Design review of an antibody Fv against ribosomal protein bS16

The target is small ribosomal subunit protein bS16 from Gammaproteobacteria.

Target sequence: MLKIRLSRLGRKKRPFYRVIVTNNLNSRDGKFIEKIGFFDPLKSKKSGIQLNIKRLNHWINFGAKVSKRVSYIIKRNISKDINEK

Starting heavy and light chains, each numbered sequentially: VH: EVKLEESGGGLVQPGGSMKLSCATSGFTFSDFNMDWVRQSPEKGLEWVAEIYTKSYNYATYYAESVKGRFTISRDDSKRRVYLQMNTLRAEDTGIYYCTGISDDVGGFQYWGQGTLVTVSA VL: DVVMTQTPLSLPVSLGNQASISCRSSQSRLSAYLKLFLHWYLQKPGQSPKLLIYKASNRFSGVPDRFSGSGSGTDFTLKISRVEAEDLGVYFCSQTALYPYTFGSGTKLEIK

All structures and binding effects here are computed rather than measured, and may be mistaken.

Round 1 makes light A97K in CDR-L3, where the alanine only grazes target K75. The variant is predicted to bind far less strongly than the starting design, which remains the template for further substitutions. No reliable pose emerges, so contacts cannot explain the loss, though a long, positive side chain may fit poorly beside a target lysine.

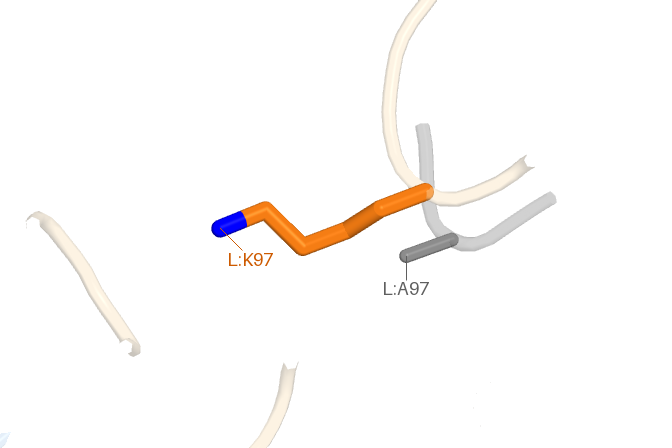
Light A97K, with the old side chain gray, the new one orange and no target residue (otherwise blue) near enough to draw. The close-ups each come from a single predicted structure, whose polar contacts are dashed; some don't hold up in repeat predictions, and the text doesn't count them.

Round 2 makes light R29E/Y99F. In CDR-L1, R29 hydrogen bonds through its backbone to target N57, and rests against target N83 while bonding to that residue's backbone. In CDR-L3, Y99 lies against target K75. Following R29E/Y99F, predicted binding is enhanced, and the variant becomes the template. E29 keeps only the N57 bond, while F99 stays against K75 and adds a backbone hydrogen bond to target S79. That bond may help, as may a negative charge near this basic target, but neither substitution can be credited alone.

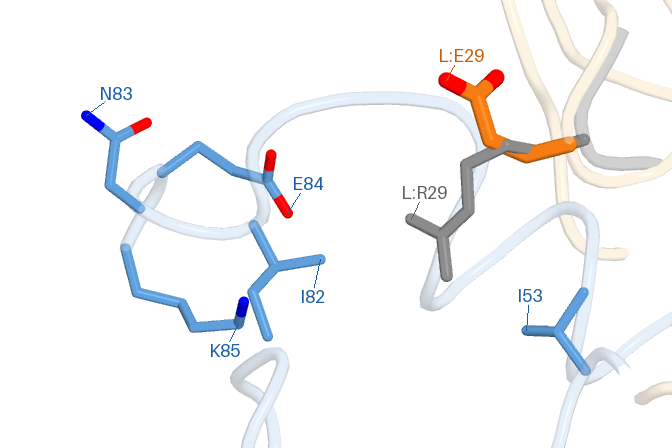
Light R29E with target I53, I82, N83, E84 and K85.

Round 3 makes heavy Y56D in CDR-H2, replacing a ring that lies against target K68, R69 and Y72. The variant shows greatly reduced binding in the prediction and is dropped. D56 finds no lasting contact, the pose shifts, and light F37 loses target S71 while light F99 loses its bond to target S79. Negative charge apparently cannot replace the ring's packing, even beside two basic residues.

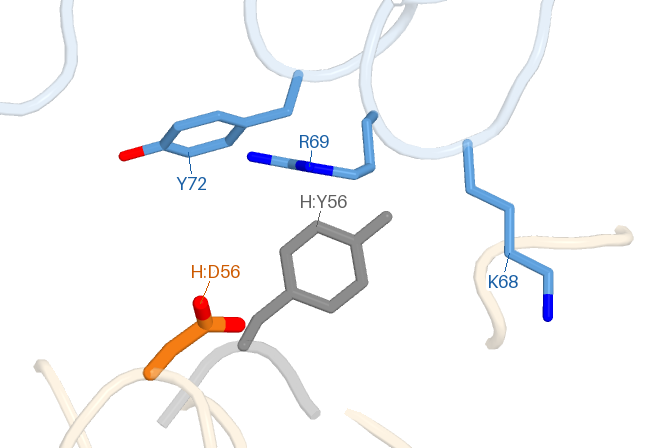
Heavy Y56D with target K68, R69 and Y72.

Round 4 makes light A97W, again at the alanine that grazes target K75. This leaves the modelled hold on the target much looser, and the template stands. W97 reaches target I74, but light L36 loses target V66, light F37 loses target S71, and light Y33 trades packing on S71 for a hydrogen bond. Since lysine also fares badly, the position probably needs a small residue.

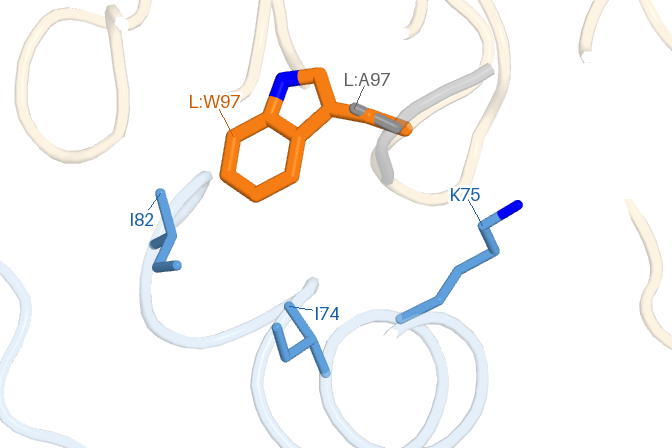
Light A97W with target I74, K75 and I82.

Round 5 makes light L98D in CDR-L3, where the leucine rests against target S79. The substitution is predicted to yield a much looser binder and is not kept. D98 hydrogen bonds to S79, while light F99 loses its own bond to that serine. Exchanging one bond for another probably does not repay the lost nonpolar packing and the cost of partly burying a charge.

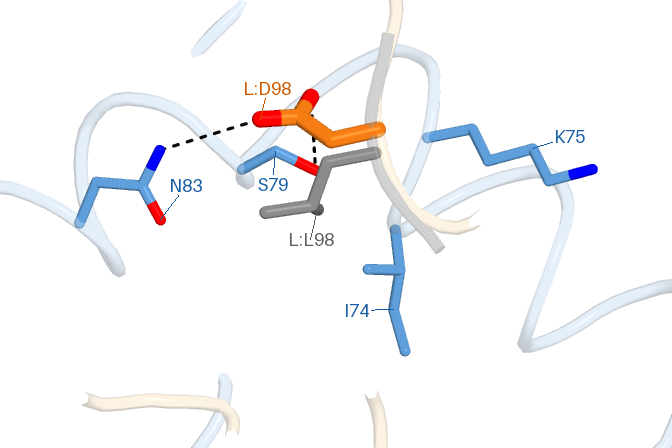
Light L98D with target I74, K75, S79 and N83.

Round 6 makes heavy S55G in CDR-H2, where the serine's backbone hydrogen bonds to target R69. With the template as the baseline, S55G keeps predicted affinity about level, and serine stays. Glycine makes the same bond, which suggests that the side chain contributes little.

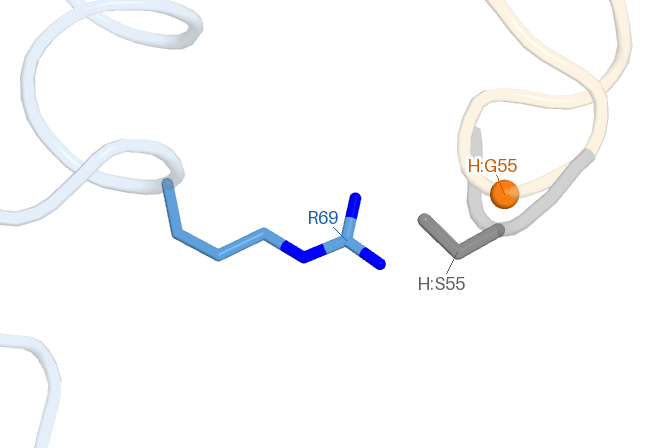
Heavy S55G with target R69.

Round 7 makes light Y101W in CDR-L3, where the tyrosine both touches and hydrogen bonds to target K75. In the prediction, the variant seems to bind about as strongly as the template, which is retained. W101 contacts target K75 and R76 without the hydrogen bond. Light F37 gains K75, light L98 gains target I74, and the light F99 backbone bond moves from target S79 to K75, while light Y33 stops touching target S71. The gains and losses plausibly cancel.

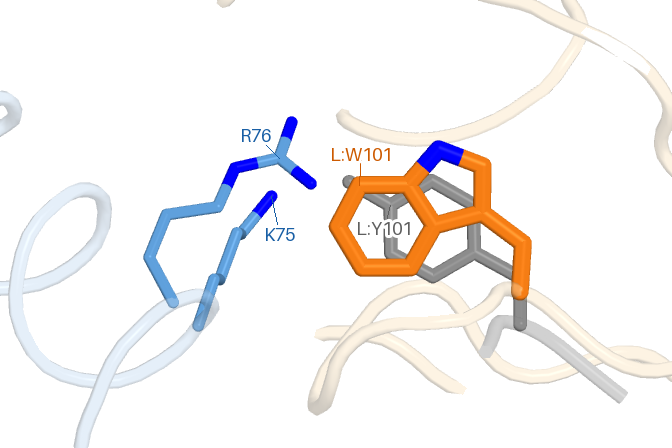
Light Y101W with target K75 and R76.

Round 8 makes light Y33F in CDR-L1, where the ring sits among target I60, V66, S71 and I74. Following Y33F, computed binding is enhanced, and the substitution joins the template. F33 keeps all of these contacts but V66. Light L30 gains target I78 and heavy K67 bonds to the backbone of target D81, although light F37 loses S71. This largely nonpolar patch probably prefers a ring with no hydroxyl to bury.

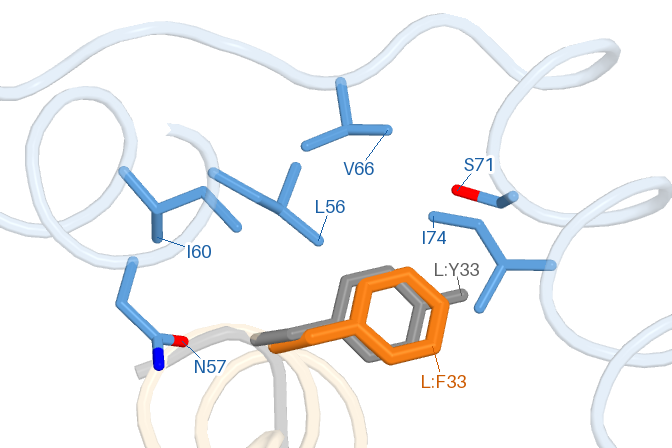
Light Y33F with target L56, N57, I60, V66, S71 and I74.

Round 9 makes light L36K/P100V. L36 in CDR-L1 touches target I60 and V66, while P100 in CDR-L3 has no consistent target contact. The variant shows sharply reduced predicted binding and is set aside. It cannot be placed on the target with confidence. A charge on the nonpolar patch or a change in loop shape could be responsible, and this round cannot separate them.

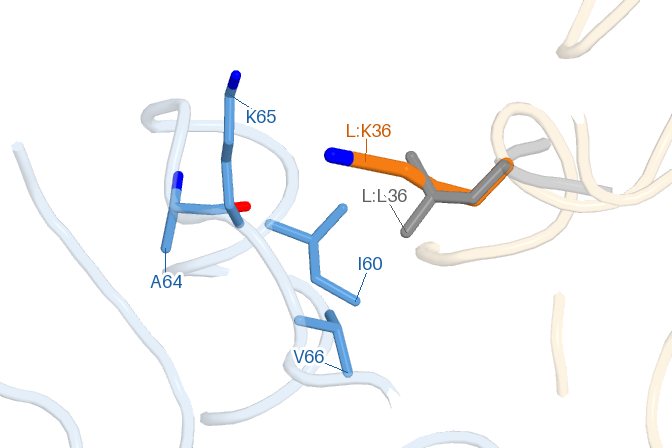
Light L36K, overlaid on the template's pose, with target I60, A64, K65 and V66.

Round 10 makes light L36F, at the same leucine against target I60 and V66. This leaves the predicted hold looser than the template's, so leucine stays. F36 keeps only I60 and the pose moves. Heavy D103 gains a salt bridge to target K68 and light F33 picks up V66, but heavy framework residues Y61 and K67 lose their contacts with the target's tail at D81, I82 and N83. The rigid ring may fit less well than leucine and displace the Fv.

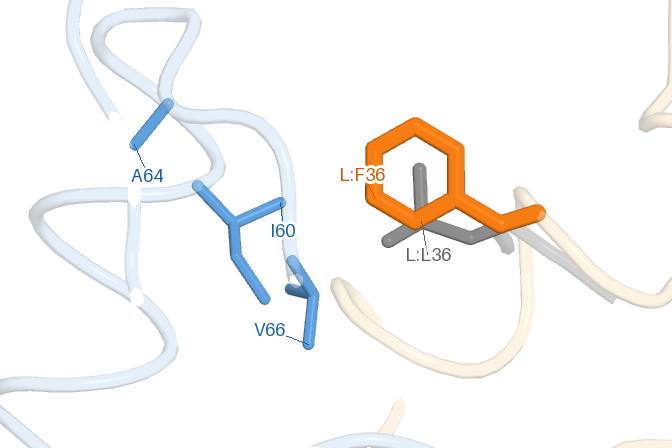
Light L36F with target I60, A64 and V66.

Round 11 makes heavy Y52K/light F33W. Y52 in CDR-H2 rests against target Y72, and F33 against target I60, S71 and I74. The pair yields a much looser binder in the model and is not carried forward. K52 scarcely reaches Y72, while W33 adds target V66 and K75. The pose shifts, light F37 gains K75, and the same tail contacts disappear. Lost aromatic packing, crowding by tryptophan or both could account for the drop.

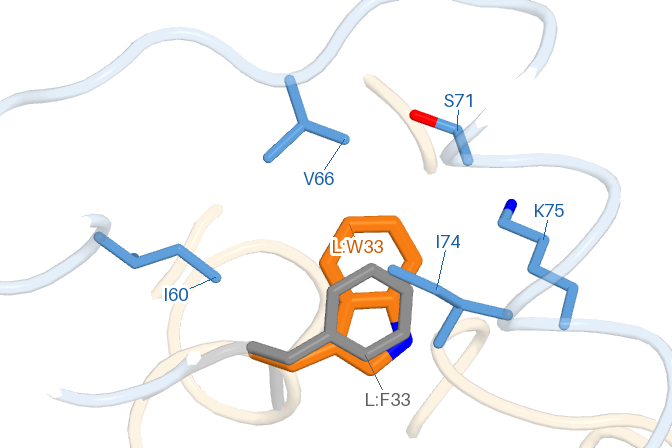
Light F33W with target I60, V66, S71, I74 and K75.

Round 12 makes light L30F/K35R in CDR-L1. L30 touches target I53 and I78, and K35 has no stable partner on the target. Together they keep expected affinity near baseline, and the template is unchanged. F30 adds target L56 and I74, R35 hydrogen bonds to target N61, and light E29 reaches I53, while heavy K67 loses target N83. The contacts do not explain why this broader interface brings no gain.

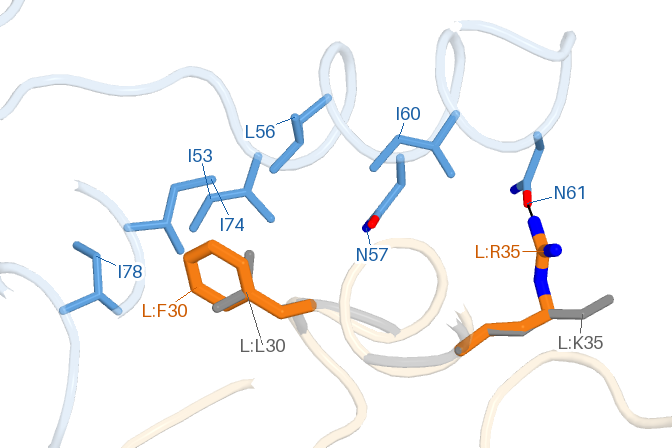
Light L30F/K35R with target I53, L56, N57, I60, N61, I74 and I78.

Round 13 makes light P100V alone, at the proline with no consistent target contact. The variant is predicted to bind far less strongly than the template, so proline stays. Again no reliable pose emerges. Proline restricts the backbone and probably shapes CDR-L3 so that light F99 and Y101 can meet target K75. This substitution is enough to account for round 9, leaving the effect of light L36K unknown.

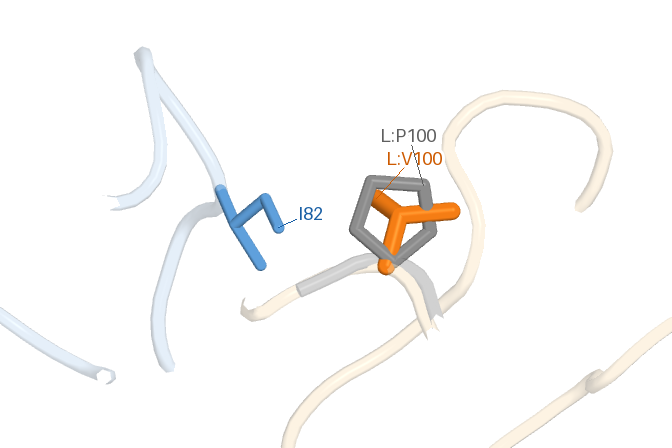
Light P100V, overlaid on the template's pose, with target I82.

Round 14 makes heavy Y56S, at the ring against target K68, R69 and Y72. Following Y56S, modelled binding is reduced, and tyrosine is kept. S56 makes no lasting contact, and heavy Y61 and K67 let go of the target's tail. New contacts, including a salt bridge from heavy D103 to target K68, do not appear to compensate. Serine costs less than aspartate did in an earlier template, but both results suggest that the ring's packing matters.

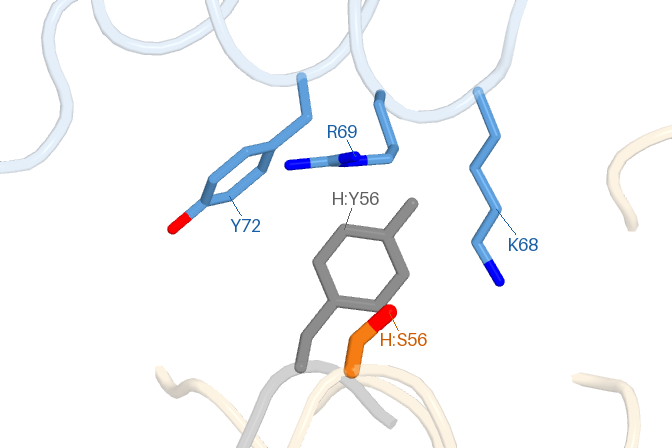
Heavy Y56S with target K68, R69 and Y72.

Round 15 makes light K35R alone, at the lysine with no stable target partner. The variant shows essentially unchanged predicted binding and is not adopted. R35 again bonds to target N61, while heavy Y61 and K67 lose their tail contacts. The new bond may be worth little, or may be offset by those losses.

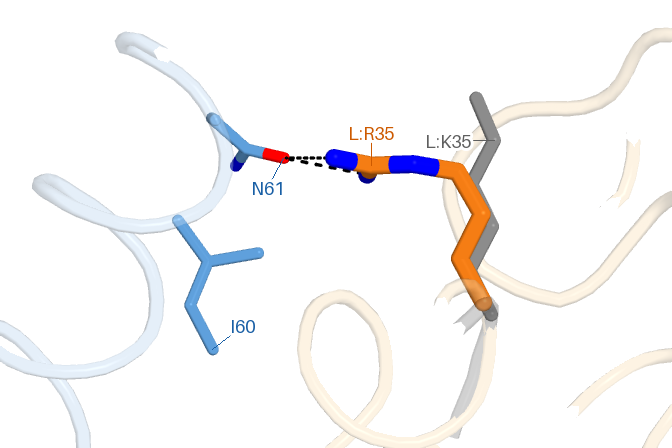
Light K35R with target I60 and N61.

The best design overall carries light R29E/Y33F/Y99F and the original heavy chain. It is predicted to bind better than the start, with a confidently modelled interface.

Final sequence: VH: EVKLEESGGGLVQPGGSMKLSCATSGFTFSDFNMDWVRQSPEKGLEWVAEIYTKSYNYATYYAESVKGRFTISRDDSKRRVYLQMNTLRAEDTGIYYCTGISDDVGGFQYWGQGTLVTVSA VL: DVVMTQTPLSLPVSLGNQASISCRSSQSELSAFLKLFLHWYLQKPGQSPKLLIYKASNRFSGVPDRFSGSGSGTDFTLKISRVEAEDLGVYFCSQTALFPYTFGSGTKLEIK

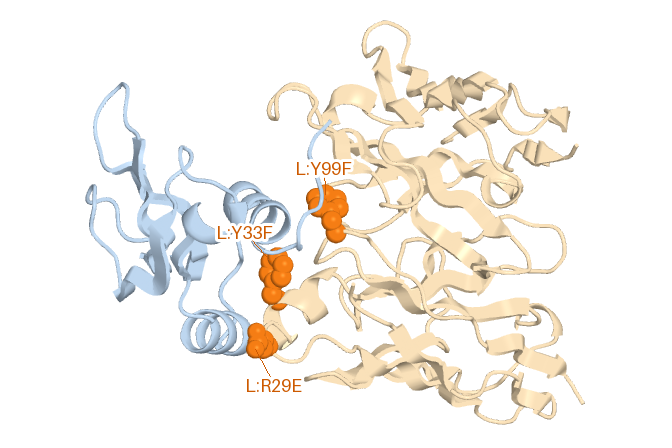
The final complex, with the target pale blue, the binder pale orange and side chains that differ from the start as orange spheres.

The predictions favor nonpolar side chains of moderate size on the target patch around I60, V66 and I74: phenylalanine over tyrosine at light 33, and leucine over phenylalanine at light 36. They favor an aromatic ring at heavy 56 against target K68, R69 and Y72. Heavy Y52 and Y61 also meet Y72, though neither is tested alone. Target K75 is held by light T96, F99 and Y101, in a loop that does best with a small residue at 97, a nonpolar one at 98 and proline at 100. Light E29 and F99 are supported only as a pair.

The predictions argue against bulk at light 97, replacing light P100, and trading the packing of heavy Y56 or light L98 for short polar side chains. Heavy 55 and light 30, 35 and 101 tolerate the substitutions tried, but extra contacts alone do not reliably raise predicted affinity.